# Reading a nanobody's interface with a thioredoxin

Our starting design was a nanobody that laid its CDR3 loop against the thiol reductase thioredoxin of Sphingobacterium, meeting mostly the target's loops.

Target sequence: MARIIKFEKNDCAPCAQVSAYLDQKGIQYETVNPFDEPDLAARFKIRTVPTVIVLENEEIQHRIIGFKPEELAAIAL

Starting design: ELQLVESGGGLVQAGGSLTVSCAASGFPVSKLTMGWSRQAPGKERELVAMIESDGSTKYADTVEGRFTISRDNAKNTLYLQMNSLKPEDTAMYYCVAAKRVRESSNGGYEIYWGQGTQVTVSG

The two are predicted to dock like this:
């Protein structure tokens, strides 16, 4: 079972584009704002938003930095 | 490139006031989203205040009415004015910033962190 985390901030157009993509594909995900959860952002070494982290068995399978539909498509497979 | 250096921490008695500062270099604070987070001993970090590039502000419930975030664009510095301090405000206070990546519609924002400044409230 994959755990999908989207790191984002308010007033972020590319963050909204990622959400729209994931929502349209019916993909469930958590959202985290680095300002609200700086320790979690540090744990995953998040340097930019949006960043999508896909975890399987506590291991990162994908790290998708920015709005990249071609990379996001890998999640739907 | 963008660097954030906090200062102004120290020991203060309960009920007192203190201002902490975050000096930025390499980029104008007027174009950043900035905030203050804190970490008390044995606890997770929590965001206490933020200010957007347009000047709008937001505060955690635990500090609203006592803390004021502000910036001085001429000095390129972010401030947190802390009034009516309580022992539970004792923490390391960190400056945080988000900088817009202008070169790509795919980019978003880069996140920056300061080293922290210690505030200790006795009493």
């Amino acid at each position: 079972m994959a755990r999908i985390i989207k790191f984002e901030k308010n007033d972020c157009a590319p963050c909204a584009q990622v959400s729209a993509y994931l929502d349209q594909k019916g993909i469930q995900y958590e959202t985290v704002n680095p300002f609200d959860e700086p320790d979690l952002a540090a744990r995953f070494k998040i340097r930019t938003v949006p960043t999508v982290i896909v975890l399987e068995n506590e291991e990162i399978q994908h790290r998708i930095i920015g709005f990249k539909p071609e990379e996001l498509a890998a999640i739907a497979l | 490139e963008l660097q954030l250096v906090e200062s102004g921490g120290g020991l203060v008695q309960a009920g007192g006031s203190l201002t902490v500062s975050c000096a930025a270099s390499g980029f104008p604070v007027s174009k950043l989203t900035m905030g203050w987070s804190r970490q008390a001993p044995g606890k997770e970090r929590e965001l206490v205040a933020m200010i957007e590039s347009d000047g709008s502000t937001k505060y955690a419930d635990t500090v609203e009415g006592r803390f004021t975030i502000s910036r001085d664009n001429a000095k390129n510095t972010l401030y947190l004015q802390m009034n009516s301090l309580k022992p539970e405000d004792t923490a390391m206070y960190y400056c945080v910033a988000a900088k817009r990546v202008r070169e790509s519609s795919n980019g978003g924002y880069e996140i920056y962190w300061g080293q922290g400044t210690q505030v200790t409230v006795s009493g």

Every structure and change in binding described here came from a computational model, and none was measured. Numbering runs sequentially along each chain and follows no antibody scheme.

Let's begin with CDR3. The binder's Y109 rested against target K9 and C12 and hydrogen-bonded to the backbone of D11, while binder I111 lay along target R47, T48 and V49. Backbone hydrogen bonds joined binder N106, Y109 and I111 to target F67, V49 and R47, respectively.

Nearby, binder L47, V96 and A98 gathered around the target's F35, and framework residues R45 and W113 met target P38. The binder's R45 also formed a salt bridge with target D39. We'll call the best design at any moment the template, since each variant was built on it.

## G107W and Y109R

The CDR3 substitutions G107W and Y109R were predicted to impair binding severely. The variant could not be placed reliably on the target, so we have no new contacts to read. Losing the tyrosine's fit against target K9 and C12 may have mattered, as may the bulk added at 107. The starting design remained the template.

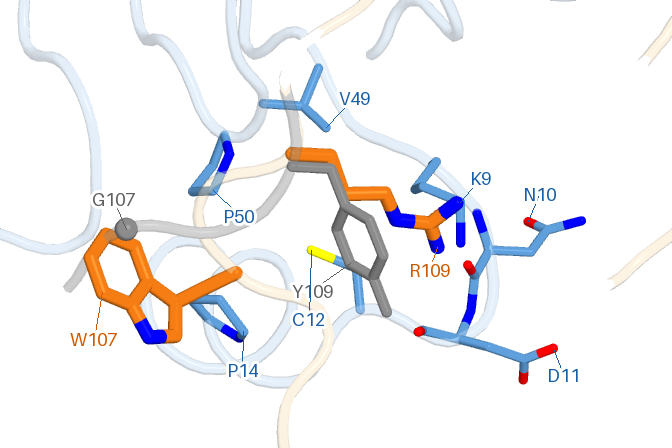
Y109R and G107W are laid onto the earlier pose near target K9, C12, P14 and V49, with old side chains gray, new ones orange and target residues blue. These views use one predicted model apiece and draw its polar contacts as dashes; the discussion ignores those that don't recur across predictions.

## G107D and E110V

Pairing G107D with E110V in CDR3 was expected to enhance affinity. The glycine had only grazed the target, whereas aspartate settled against target P14. Valine kept the glutamate's contact with target T48 without its charge, although binder N106 lost its hold on target F67. Either substitution could have supplied the gain, and both entered the template.

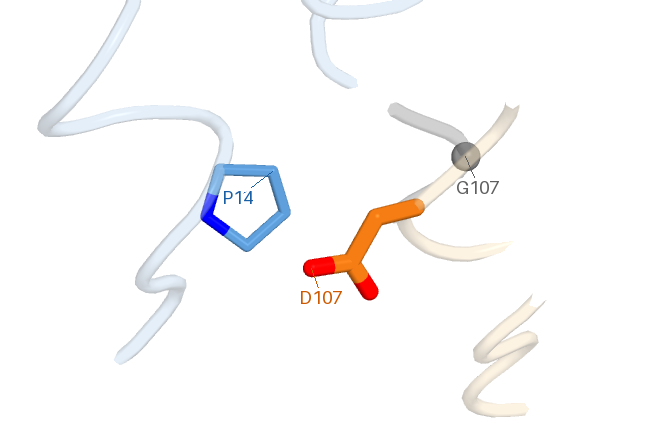
G107D is shown beside target P14.

## E52W

E52W, in CDR2, was far inferior by the score. The template's glutamate only brushed target K9, yet with tryptophan no dependable pose emerged. Perhaps a large aromatic ring suited this polar corner poorly. Notice that a light contact did not mean a position was free to change.

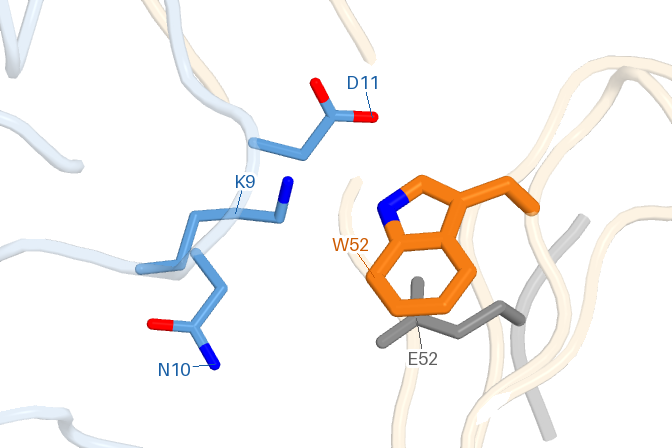
E52W appears with target K9, N10 and D11.

## A97W and V110W

Two tryptophans in CDR3, A97W and V110W, were expected to reduce affinity. Position 97 still hardly reached target F35, while 110 shifted from target T48 to R47. Binder W113 gained contact with target P34. These contacts offer no clear reason for the loss, and the variant was set aside.

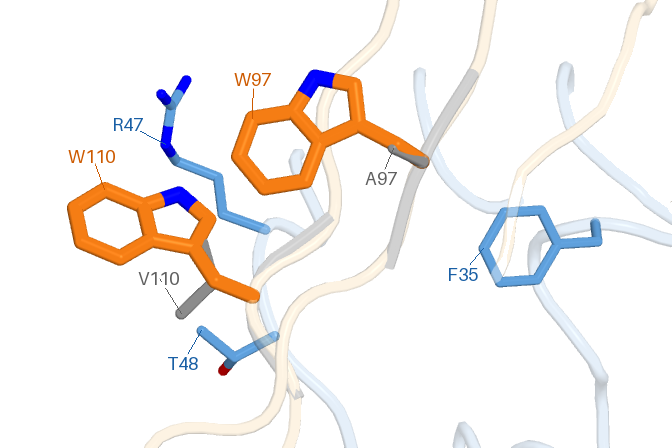
V110W and A97W are drawn with target F35, R47 and T48.

## Y109D and I111V

Together, Y109D and I111V were predicted to impair binding greatly. Aspartate formed a salt bridge with target K9 but gave up the tyrosine's packing against C12 and V49 and its bond to D11. The shorter valine no longer nestled against target P34, F35 and R47. Both positions kept their backbone-to-backbone bonds, suggesting that these and a new charge pair could not replace the lost packing.

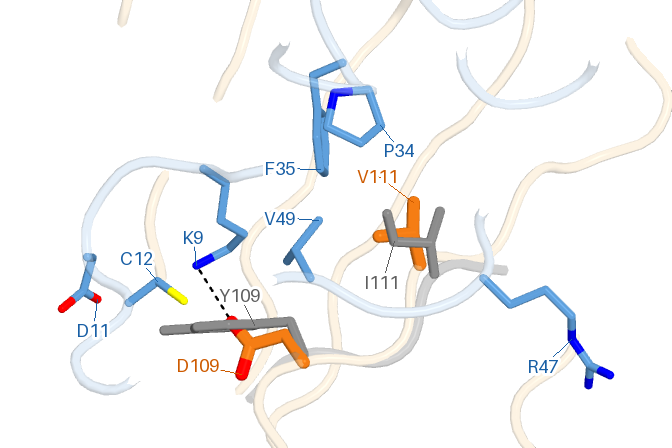
Y109D and I111V are shown among target K9, C12, P34, F35, R47 and V49.

## D107Q and V110A

D107Q with V110A left predicted binding about where it was. Glutamine traded target P14 for I65, alanine drew back from target T48, and binder N106 regained its backbone bond with target F67. These changes may have balanced, or each may have mattered little. The template stayed as it was.

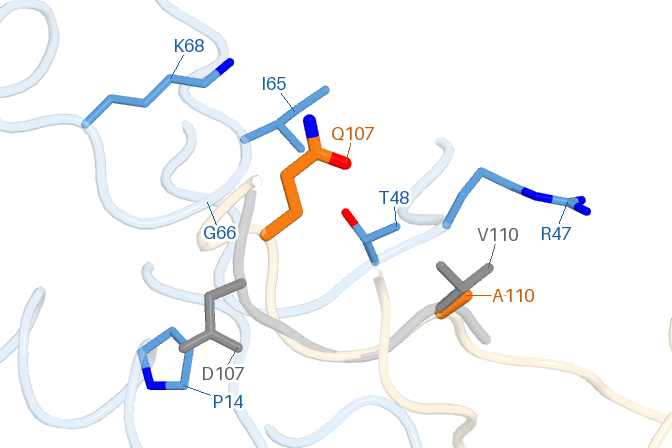
D107Q and V110A appear near target P14, R47, T48 and I65.

## D107I and G108P

The variant carrying D107I and G108P was level with the template by the score. Proline reached target T48, I65 and G66, where glycine had offered little. However, isoleucine only skimmed target P14, and binder V110 lost its contact with T48. The new packing came with no net benefit, and neither substitution was kept.

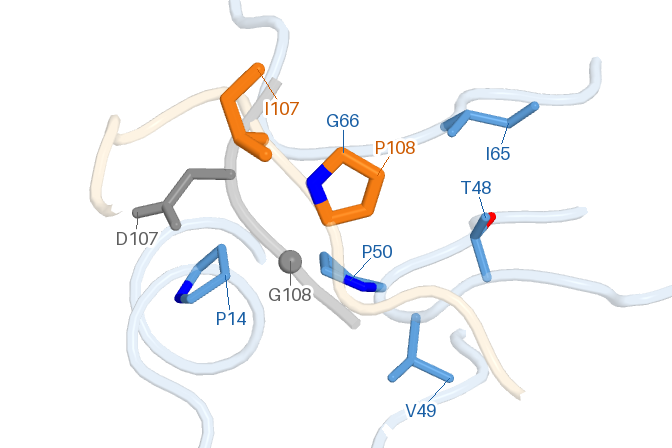
G108P and D107I are drawn with target P14, T48, I65 and G66.

## D107K and V110K

Expected affinity hardly moved with two lysines, D107K and V110K. The first made only glancing contacts, the second still lay against target T48, and binder N106 recovered its backbone bond with target F67. Even a charge reversal at 107 was tolerated here, so the aspartate's charge was probably not essential. The template was retained.

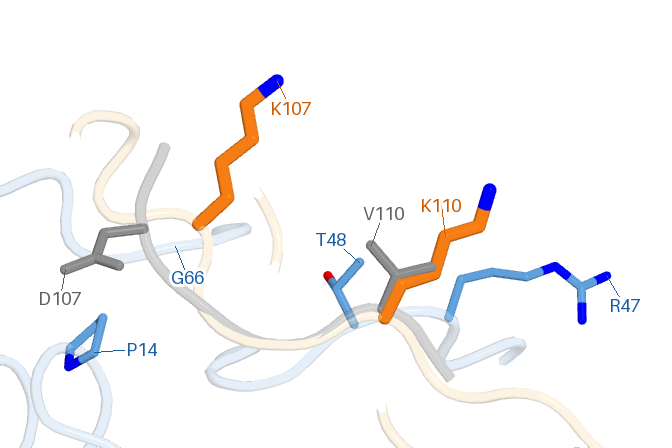
D107K and V110K are shown with target P14, R47, T48 and G66.

## A98P and N106D

A98P and N106D, both in CDR3, were expected to reduce affinity sharply. Proline still touched target K9 and F35, and aspartate made a backbone bond with target F67. Elsewhere, binder T33 lost its packing against target K9, as did V110 against T48. Proline restricts the backbone and may have distorted the loop's base, but we cannot separate that from the new charge at 106.

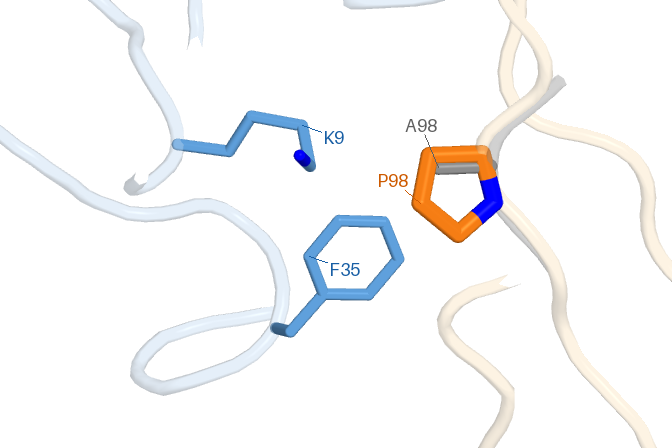
A98P appears beside target K9 and F35.

## I111R

On its own, I111R was predicted to impair binding severely. Isoleucine had fitted against target P34, F35 and R47, whereas the arginine variant had no trustworthy placement. A long, charged side chain was probably a poor match for that largely nonpolar patch.

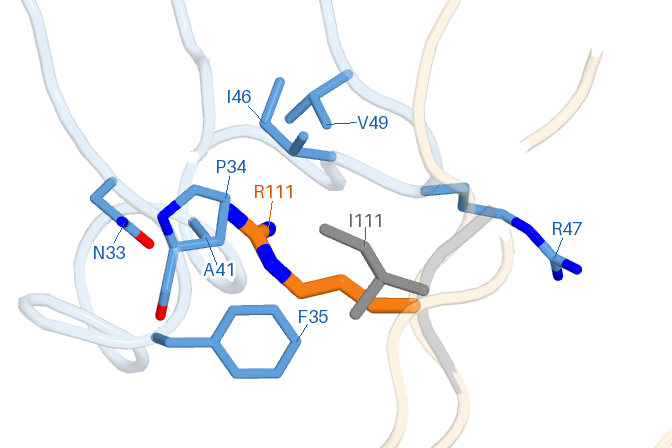
I111R is laid onto the earlier pose among target P34, F35, I46, R47 and V49.

## Y109A and I111L

Combining Y109A with I111L gave a variant far inferior by the score. Alanine retained only the backbone bond with target V49, and binder T33 slipped off target K9. Leucine preserved the isoleucine's contacts and added target T48 and V49. Suspicion therefore fell on the missing tyrosine, though this pair alone could not settle the matter.

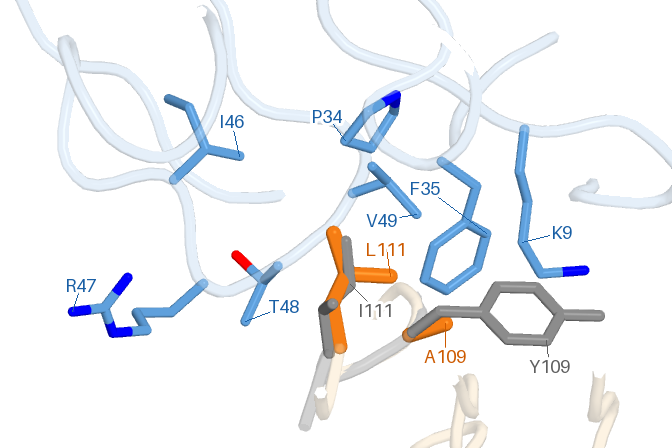
I111L and Y109A are drawn with target K9, P34, F35, R47, T48 and V49.

## Y109A

Y109A alone was also expected to reduce affinity greatly. The backbone bond with target V49 survived, but the packing against K9, C12 and V49 disappeared, along with the hydrogen bond to D11. Here we have the clean comparison: removing the tyrosine's ring and hydroxyl was enough for a large predicted loss, with I111 untouched.

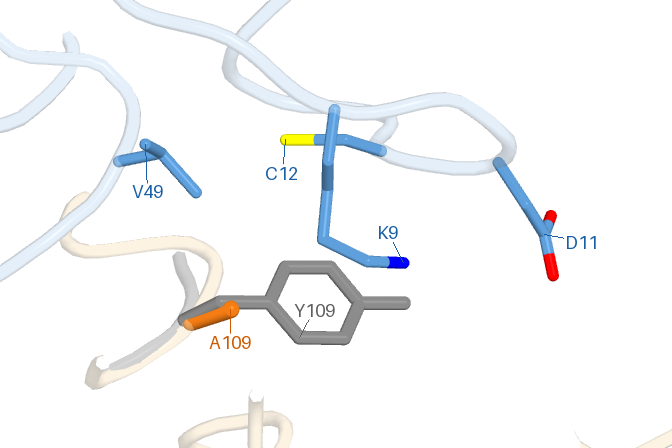
Y109A is shown with target K9, D11, C12 and V49.

## D107Q and V110S

The polar pair D107Q and V110S made no appreciable difference to predicted binding. Glutamine scarcely met target P14, and serine sat at the fringe of target R47 and T48. Both positions loosened without evident cost, which suggests that their packing contributed little. The template kept D107 and V110.

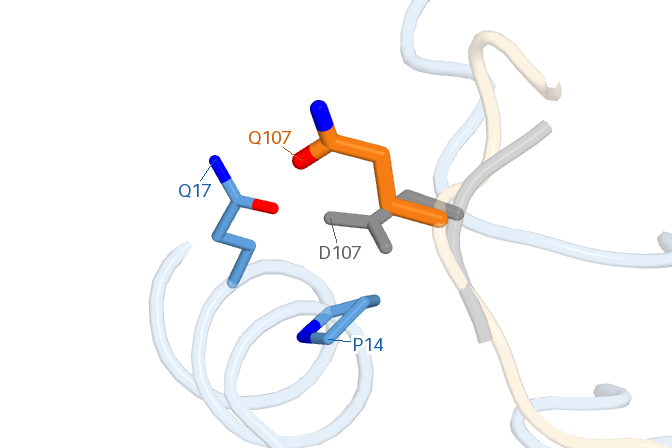
D107Q appears near target P14 and Q17.

## I111Q

I111Q was inferior to the template by the score. Glutamine kept the backbone bond with target R47 and still lay against P34 and F35, while its other packing moved from R47 to V49. Binder W113 even gained contact with P34 and F35. The likely cost was chemical, since a polar amide gives up favorable interactions with water when it enters a nonpolar site.

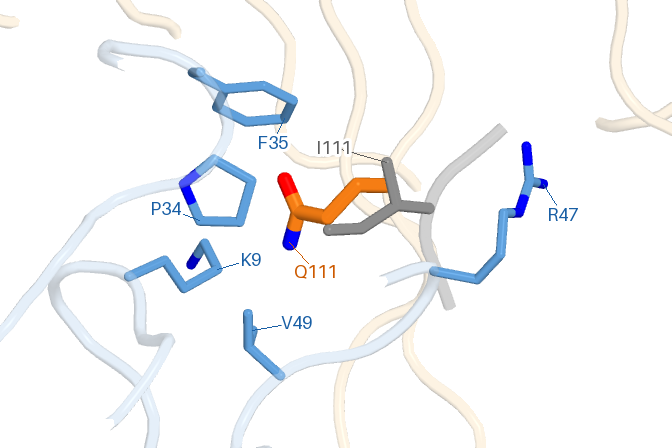
I111Q is drawn among target P34, F35, R47 and V49.

## K58R

K58R, in CDR2, was predicted to improve binding greatly. Lysine had barely reached target D36, but arginine formed a salt bridge with it. The charge was the same, so the benefit plausibly came from geometry: arginine reaches slightly farther, and its flat guanidinium group pairs well with a carboxylate. This variant became the template.

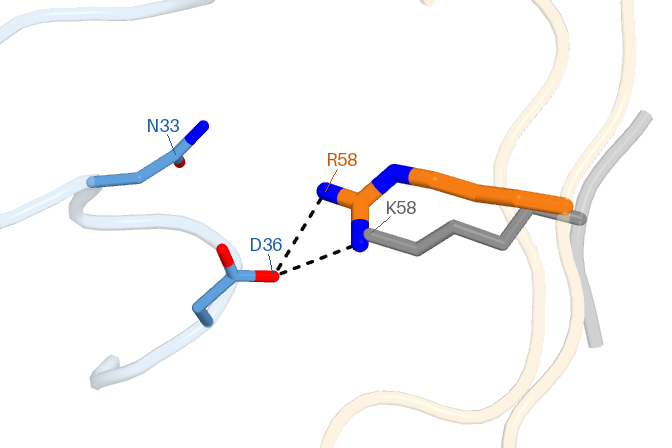
K58R is shown with target N33 and D36.

## T33G and V110E

T33G in CDR1, together with V110E, was expected to reduce affinity. Threonine had both touched and hydrogen-bonded to target K9, while glycine made no lasting contact. Glutamate, the starting residue at 110, still lay against target T48. The lost hold on K9 is a plausible cause, but the returning negative charge may have contributed. Neither was carried forward.

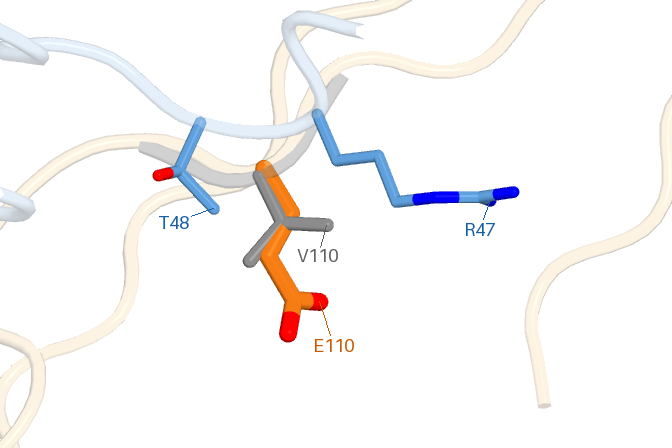
V110E appears beside target R47 and T48.

## N106T

With N106T in CDR3, predicted binding was essentially unchanged. Asparagine had been in only faint contact with target T48 and I65, and threonine behaved likewise. There was apparently little to lose here, and the template kept its asparagine.

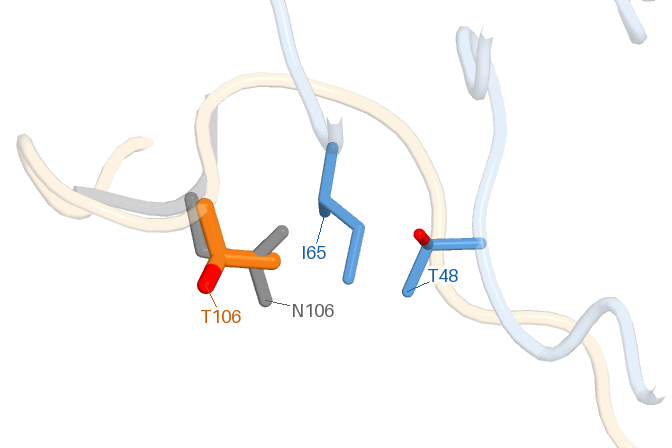
N106T is drawn with target T48 and I65.

## G108Y and V110L

G108Y with V110L was superior by the score. Where glycine had hardly touched the target, tyrosine rested on T48 and I65, while position 110 moved from target T48 to R47. Binder N106 gained a hydrogen bond to the backbone of target I65. In exchange, binder Y109 lost its bond to target D11, and binder E52 and D54 came close to that residue's like charge. The added packing may have outweighed those costs, and both substitutions joined the template.

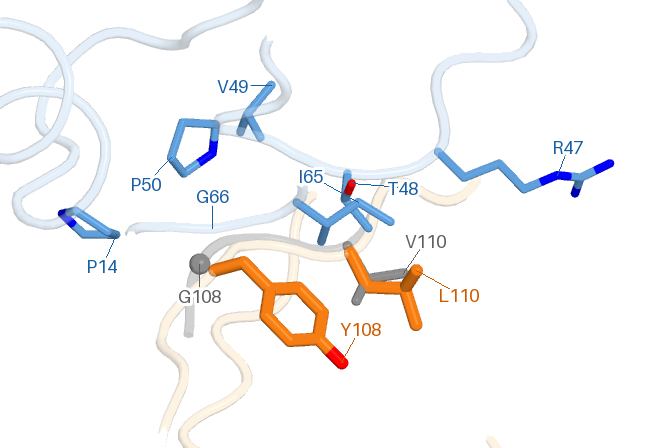
G108Y and V110L are shown near target R47, T48 and I65.

## D107P and Y109S

D107P and Y109S were predicted to impair binding heavily. Proline maintained the contact with target P14, but serine lost the tyrosine's packing against K9, C12, P14 and V49, keeping just the backbone bond. Binder E52 also lost a salt bridge with target K9, and binder Y108 left I65. The result echoed Y109A, although proline may have shared the blame, and the template stood.

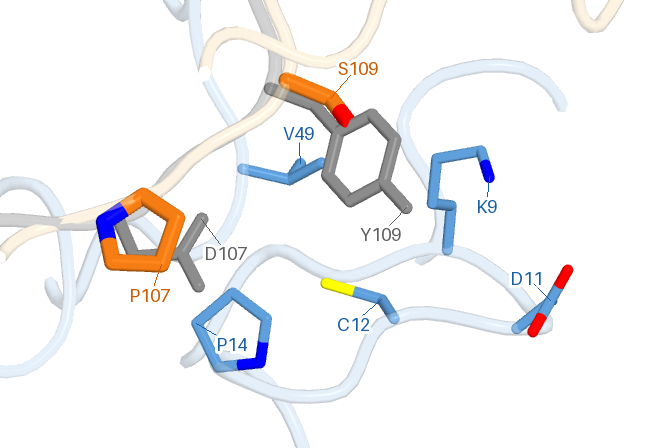
Y109S and D107P appear with target K9, C12, P14 and V49.

## The design with K58R, G107D, G108Y and E110L

The best design overall carried these four substitutions and was far superior to the start by the score.

Final design: ELQLVESGGGLVQAGGSLTVSCAASGFPVSKLTMGWSRQAPGKERELVAMIESDGSTRYADTVEGRFTISRDNAKNTLYLQMNSLKPEDTAMYYCVAAKRVRESSNDYYLIYWGQGTQVTVSG

Its confidently modelled interface retained the CDR3 backbone bonds to target R47 and V49, with binder R58 now paired with target D36 and binder Y108 resting on target T48 and I65.

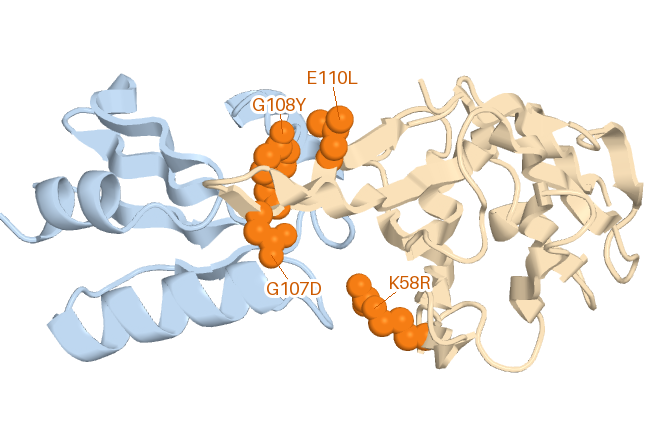
The whole final complex is shown with the target pale blue, the binder pale orange and the side chains that differ from the start as orange spheres.

So what did this target want from a binder? The predictions favored tyrosine at binder position 109, against target K9, C12 and V49, and a nonpolar side chain such as isoleucine at 111, against target P34 and F35. Every variant that replaced Y109 fared far worse, even when its backbone bond survived. The clearest single gain came from arginine at 58, facing target D36.

With less certainty, because they were changed in pairs, the predictions favored binder T33 and A98 near target K9, and Y108 together with L110. Binder position 107 accepted varied chemistry, as did 110 within limits.

The things to avoid were shrinking the side chain at 109, putting a polar or charged one at 111, and placing tryptophan at 52. Proline at 98 and tryptophans at 97, 107 or 110 also deserve caution, though none was tested alone. Above all, the predictions favored keeping Y109 and I111 in place and adding well-matched contacts around them.